The binder covered an exposed strand of a bacterial OsmC-like family protein, together with the largely hydrophobic surface of the helices and loops beside it.

Target sequence: MGLLANATHRGVTLTKIEVEMEGDIDISAVWGVGDTPAGKVLGFTAVRCRVTLAGDADDATLQEIHDNAIAWSPVVNTFRRPATVDSTLTID

Starting minibinder, 76 residues: DEDELEEEVSEISEALGKKGAEVEIEIRKDKTRLKIEITSDESEMASVVSVLLSAIRKSENTSLTTLLLLIVFIIA

Co-folded model of the target and the binder:
Amino acid sequence: MGLLANATHRGVTLTKIEVEMEGDIDISAVWGVGDTPAGKVLGFTAVRCRVTLAGDADDATLQEIHDNAIAWSPVVNTFRRPATVDSTLTID
Amino acid sequence: DEDELEEEVSEISEALGKKGAEVEIEIRKDKTRLKIEITSDESEMASVVSVLLSAIRKSENTSLTTLLLLIVFIIA
């Protein structure tokens, strides 16, 4: 349930949504073949999100909309905690 | 290459602009930044999400598509 769905659930009309996303990533790490160099991390090492909202609600309600949207986002939560990936190949 | 990236960024900006949204995209060797501002009504906000999903499908830039996906799930 994102910002729009959370606003609708509370009967709030959002008139501005601004989302700024910034992530630290070494783009050279996406072509890793062979051994990974010491200290090099594959993928994002940090992601920062800044949200600005305007709507027909008080500040406390807009804060709740933001907090719930971030807390329940599946993709944000995937970035917060490691998930396991198991990949199996079948060759025909 | 930088020319293909600049064209992709321009196409995304133009498509979003038609839906009442502004975008800033900065891709550097060590940092990727994406900012989307929507000041339209709710129907245009849904259209913005559709544009972002299209950009995700077309783009070969993994750092950009990752942040676009995050934004889509935060907004929608």

The binder's second strand paired with the target strand running from T15 to I25, which carried the acidic residues E18, E20, E22 and D24. Its third helix lay across target M21, F44, V75 and F79 and ended beside the target's N terminus. All structures and effects on binding described here were computed predictions, not measurements. Each mutant was made from, and compared with, the working design, meaning the best design up to that point.

## Mutant 1: E37R and N61Y

Binder E37 formed a salt bridge with target K16 but sat near the like charge of E18, while N61, in a binder loop, had no steady contact. Predicted affinity following the two replacements turned out higher, and the mutant became the working design. R37 formed a salt bridge with target E20, and Y61 grazed V30. The strand pairing also slid by two residues, and binder R33 now reached target D24. Arginine plausibly suited the acidic strand better, although neither replacement was tested alone.

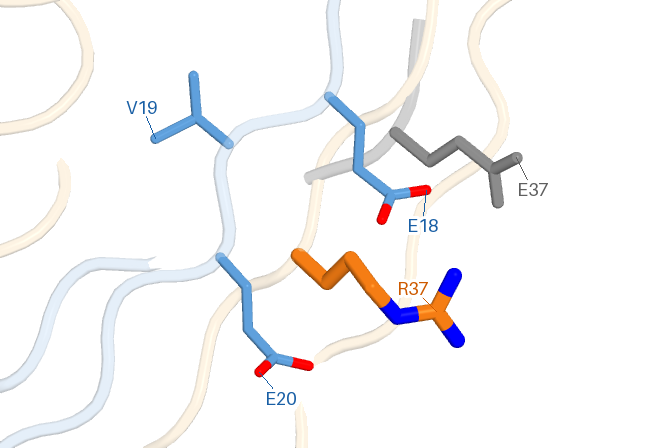
E37R beside target E18, V19 and E20, with the old binder laid onto the new pose (old side chain gray, new one orange, target residues blue). The close-ups each come from a single predicted structure, whose polar contacts are dashed; the discussion ignores those that don't recur across predictions.

## Mutant 2: L34V and I71N

Binder L34 paired through its backbone with target G23, and I71, in the third helix, rested on target V19 and M21. What L34V and I71N produced was far weaker predicted binding, and both were discarded. The mutant could not be placed reliably on the target. A polar asparagine facing hydrophobic residues was a likely liability, though the shorter valine may have contributed.

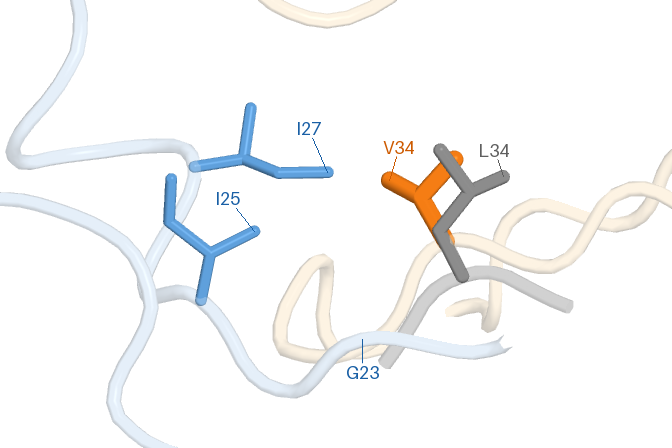
L34V with target G23, I25 and I27.

## Mutant 3: T32I and I36K

Binder T32 and I36 made backbone hydrogen bonds with target I25 and M21, respectively. Upon their replacement, the complex was predicted to form far less readily, so the working design stood. No dependable binding arrangement emerged. Because side chains alternate along a strand, K36 may have pointed its charge into the hydrophobic interior, but its effect was not separated from that of T32I.

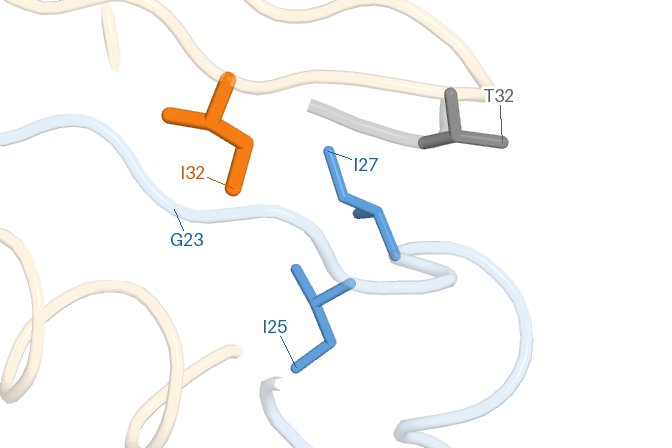
T32I near target G23, I25 and I27, with the mutant laid onto the earlier design's pose.

## Mutant 4: I74V

Near the end of the third helix, binder I74 touched target L3, I70 and V76 and made a backbone hydrogen bond with L3. Following I74V, modelled binding was essentially unaltered, and isoleucine was retained. Valine kept the bond and the contacts with target L3 and I70, while exchanging V76 for V19. The pocket apparently accepted either branched hydrophobic residue.

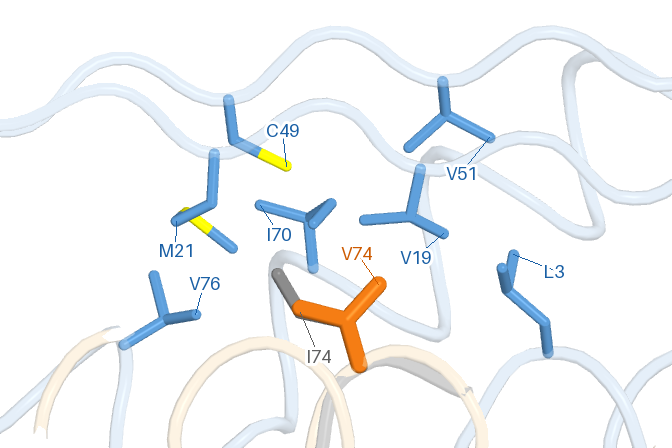
I74V among target residues including L3, V19, I70 and V76.

## Mutant 5: A76Q

The binder's last residue, A76, made a backbone hydrogen bond with target G2. A76Q yielded a binder predicted to hold the target more tightly, and it was carried forward. Glutamine made the same bond and no new contact, leaving the gain unexplained.

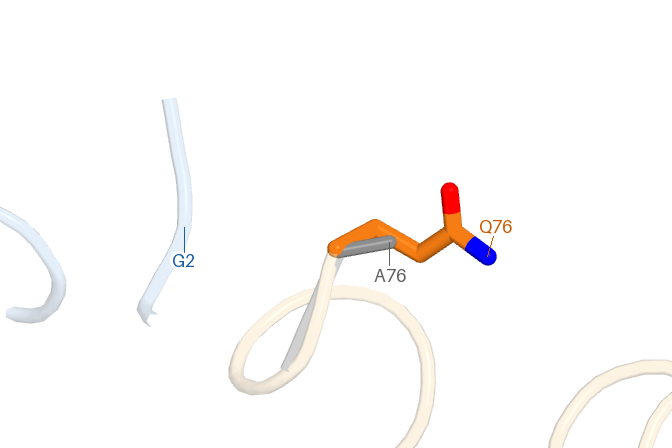
A76Q beside target G2.

## Mutant 6: T32V and I71V

Binder T32, just before the pairing strand, bonded to the backbone of target I25, while I71 lay against V19 and M21. Owing to the two replacements, the modelled complex weakened, and neither was kept. V32 added contacts with target I27 and V30, but V71 no longer reached V19, and binder K31 lost its backbone bond to target I27. Both mutants altering position 71 had fared poorly, suggesting a need for hydrophobic bulk there, though each carried a second change.

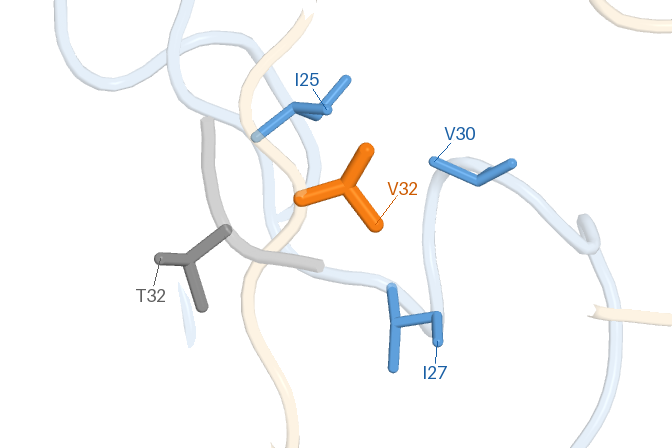
T32V with target I25, I27 and V30.

## Mutant 7: L70V

Binder L70, in the third helix, sat against target M21, V75 and F79. Computed affinity following L70V turned out about the same, and leucine stayed. Valine reached the same target residues, with small gains and losses elsewhere, so a smaller hydrophobic side chain seemed sufficient.

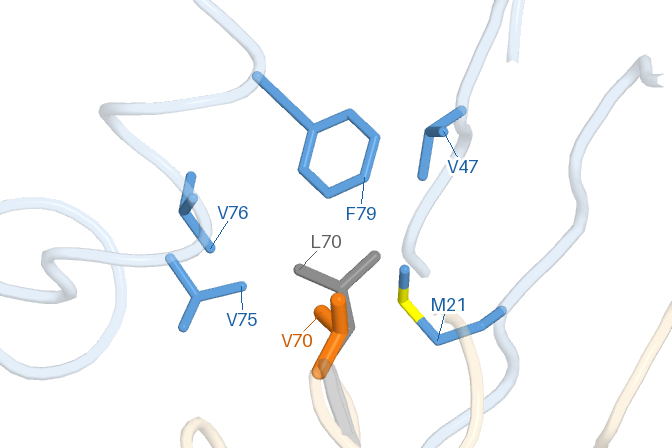
L70V facing target M21, V47, V75, V76 and F79.

## Mutant 8: I36Y

Binder I36 paired with target M21 in the middle of the strand. What I36Y produced was much weaker predicted binding, and it was rejected. Tyrosine preserved the backbone bond, but neighboring R37 lost its salt bridge to target E20, even as binder R33 gained one to E22. Taken with the mutant containing I36K, this suggested a site suited to a compact aliphatic residue.

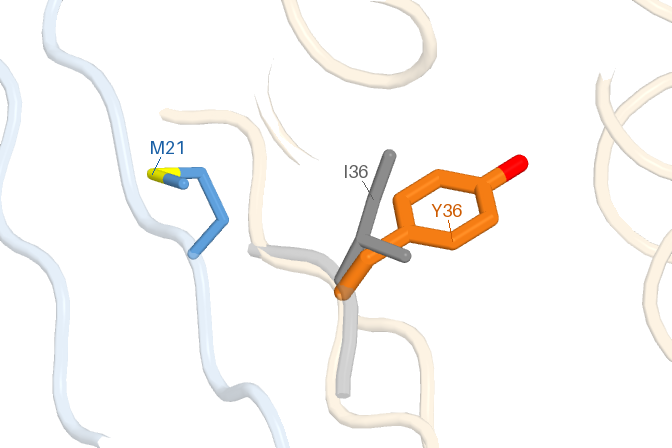
I36Y beside target M21.

## Mutant 9: E42K and M45F

In the binder's second helix, E42 touched target L4 and L14 and hydrogen-bonded to the L14 backbone, while M45 touched L4 and I17. Upon these replacements, the complex was expected to form less readily, and the working design was unchanged. F45 spread over more of the target, including L14, T15 and K16, but K42 lost its bonds and only brushed T15. The wider hydrophobic contact may not have repaid the lost bonds, or the ring may itself have displaced them.

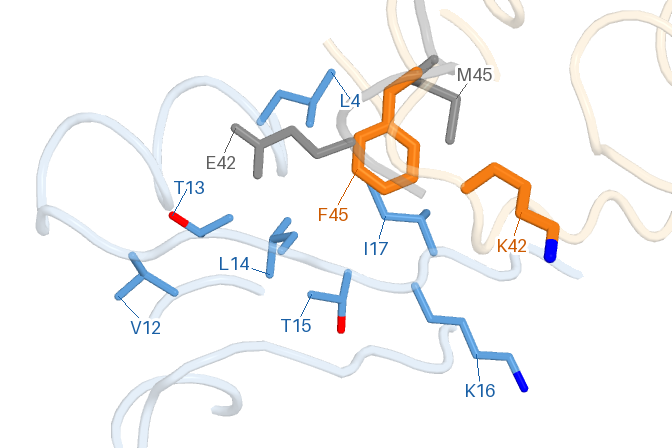
M45F and E42K with target L4 and the stretch from V12 to I17.

## Mutant 10: S63I and F73N

In the third helix, binder S63 touched target I25, and F73 touched V75. Following S63I and F73N, predicted binding was enhanced, and both entered the working design. I63 reached target F44 as well as I25. N73 stayed against target V75 and hydrogen-bonded to its backbone and to S73. Added hydrophobic burial and new polar bonds were both plausible causes, and their shares could not be separated.

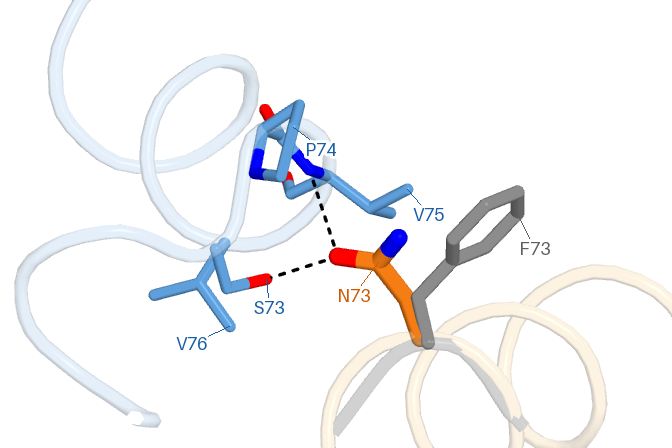
F73N beside target S73, P74, V75 and V76.

## Mutant 11: K35S and I74V

Binder K35 lay across target E20 and E22, forming a salt bridge with E20, and I74 touched target L3, I70 and V76. The two replacements yielded a looser binder in the prediction and were dropped. S35 made a hydrogen bond to E20 in place of the salt bridge, and V74 lost target V76. Since I74V alone had been neutral in an earlier design, the missing positive charge was the likelier cause.

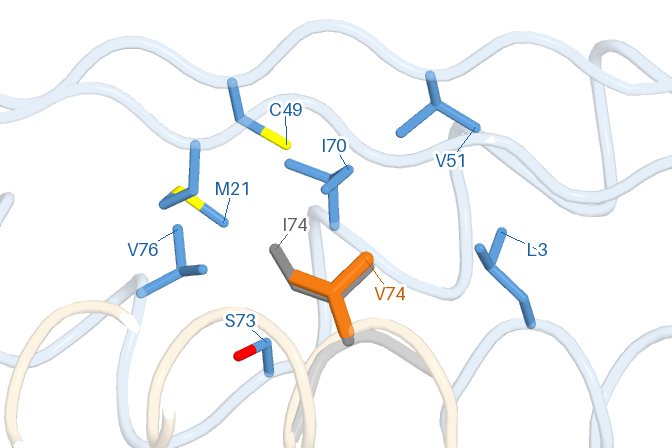
I74V among target residues including L3, I70, S73 and V76.

## Mutant 12: R37Y and E42D

Binder R37 formed a salt bridge with target E20, while E42 leaned on L4 and L14 and bonded to the L14 backbone. Owing to R37Y and E42D, the computed complex weakened greatly, and neither was adopted. Y37 hydrogen-bonded to target E18 but gave up the salt bridge. The shorter D42 kept its hydrogen bonds but no longer nestled against L4 or L14. Either loss could have mattered.

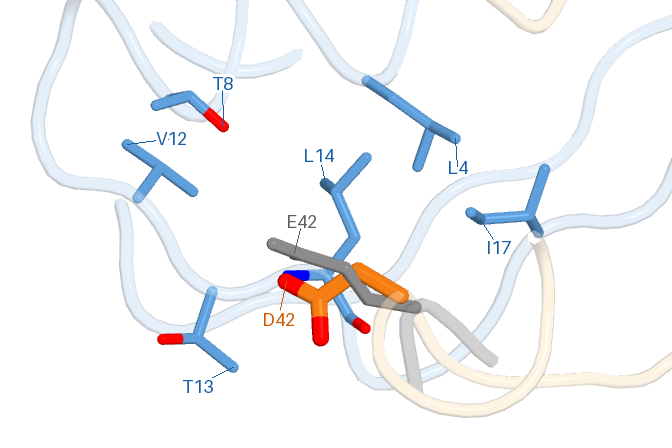
E42D near target residues including L4, T13 and L14.

## Mutant 13: I75L

Binder I75 made backbone hydrogen bonds with target L3 and L4 and fitted against L4 and V19. Predicted affinity following I75L turned out lower, so isoleucine remained. Leucine kept the bonds and the V19 contact but lost the packing against L4. As the two residues are isomers, side-chain shape probably made the difference.

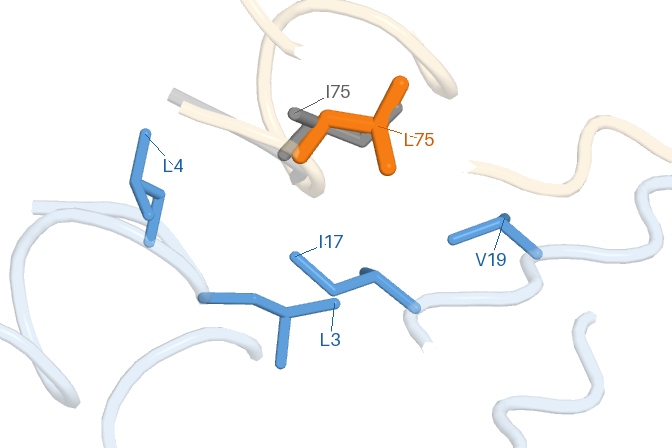
I75L with target L3, L4, I17 and V19.

## Mutant 14: E42Q

Binder E42 held the backbone of target L14 through both its own backbone and its side chain, and touched L4 and L14. What E42Q produced was practically unaltered predicted binding, and glutamate was kept. Glutamine reproduced all these contacts, unlike the earlier lysine and aspartate. Length and hydrogen bonding therefore seemed more important here than negative charge.

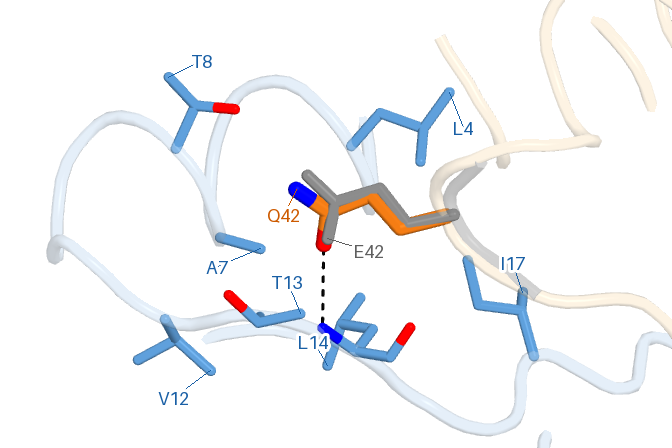
E42Q near target residues including L4, T8 and L14.

## Mutant 15: D1S and D30T

Binder D1 had no lasting contact with the target, and D30, in a loop, only skimmed target I27. Upon their replacement, the complex was predicted to form less readily, and both aspartates stayed. S1 and T30 were just as peripheral, although binder K35 lost its salt bridge to target E20 and binder E42 its packing against L14. The local contacts did not explain these effects.

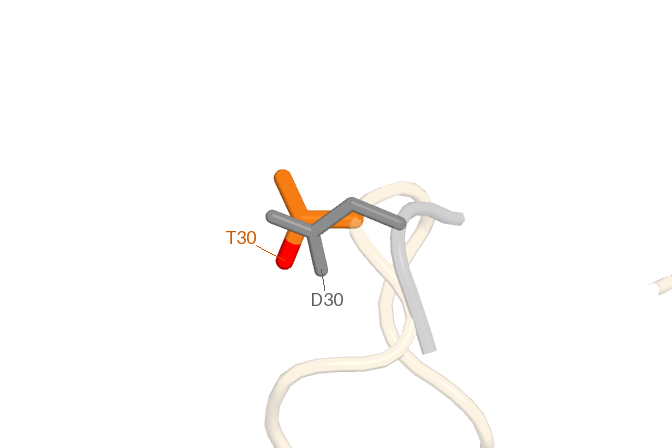
D30T, with no target residue close enough to be drawn.

## Mutant 16: K35S and I38V

Binder K35 formed a salt bridge with target E20, and I38 paired through its backbone with V19. Following the replacements, modelled binding was sharply reduced, and the mutant was set aside. S35 again offered a hydrogen bond instead of the salt bridge. V38 kept its pairing, but binder L67 and L70 lost contact with target E22 and V47, respectively. The drop exceeded that of the other K35S mutant, hinting that I38 helped support the helix, although I38V was not tested alone.

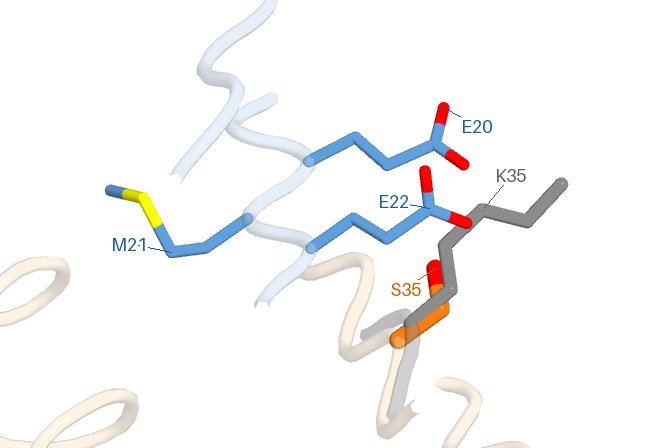
K35S opposite target E20, M21 and E22.

## Mutant 17: R33I

Binder R33 lay against target E22 and formed a salt bridge with D24, close to the like charge of R48. R33I yielded a far looser binder in the prediction, and arginine was retained. Isoleucine still touched E22 but could not pair with D24. On this acidic surface, the salt bridge apparently outweighed any repulsion from R48.

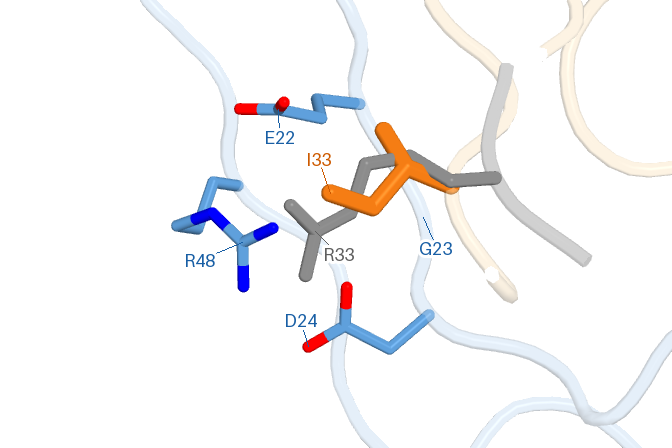
R33I with target E22, G23, D24 and R48.

## Mutant 18: S40W and D41T

At the end of the binder's pairing strand, S40 bonded to the backbone of target I17, and D41 touched T15. Owing to these replacements, the modelled complex weakened severely, and neither was kept. W40 retained the bond and pressed against I17, but T41 had no steady contact. Binder E42 lost its backbone pairing with target L14, and R37 switched its salt bridge from E20 to E18. The bulky tryptophan may have distorted this region, though D41T could also have been responsible.

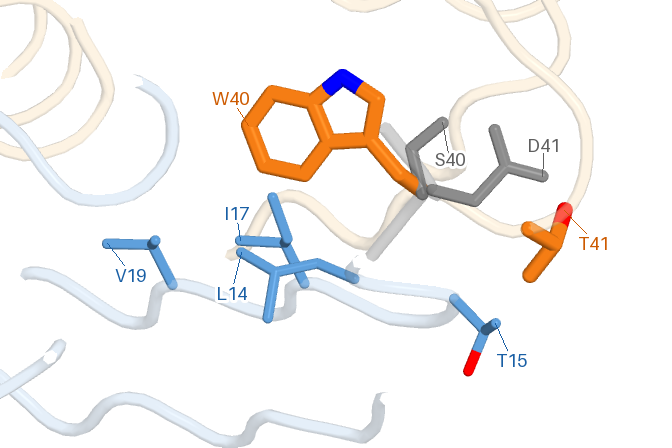
S40W and D41T beside target L14, T15, I17 and V19.

## The resulting design

The best design overall was mutant 10, which carried E37R, N61Y, S63I, F73N and A76Q and was predicted to bind far better than the starting design.

Final sequence: DEDELEEEVSEISEALGKKGAEVEIEIRKDKTRLKIRITSDESEMASVVSVLLSAIRKSEYTILTTLLLLIVNIIQ

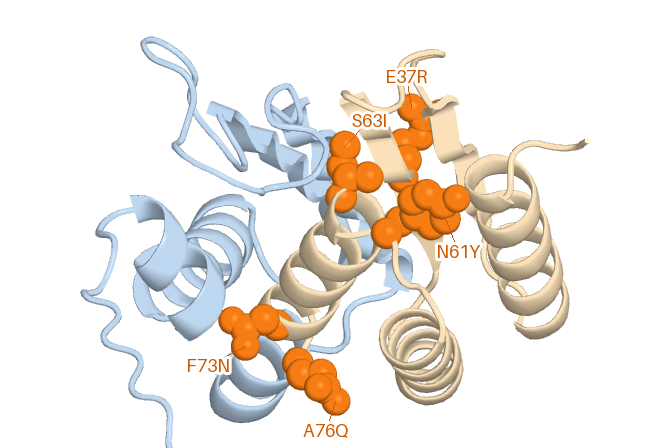
The whole final complex, with the target pale blue, the binder pale orange and side chains that differ from the start as orange spheres.

The predictions favored a binder whose residues 32 to 40 paired backbone to backbone with the target strand from I25 to I17. One face of that binder strand called for long positive side chains at 33, 35 and 37, opposite target E18, E20, E22 and D24. The alternating positions did best as L34, I36 and I38. Single replacements gave the clearest support for R33 and I36.

In the third helix, the favored design placed hydrophobic residues at 63, 67, 70, 71, 74 and 75, and an asparagine at 73 within hydrogen-bonding reach of target S73 and V75. Valine was tolerated singly at binder positions 70 and 74, whereas 75 preferred isoleucine to leucine. At binder position 42, either glutamate or glutamine held target L14.

The predictions disfavored mutants that removed the strand's positive charges, put an aromatic or charged residue at 36, made 71 smaller or polar, or altered 40 and 41 together. Extra contacts at one site were no guarantee of improvement when hydrogen bonds or salt bridges were lost nearby.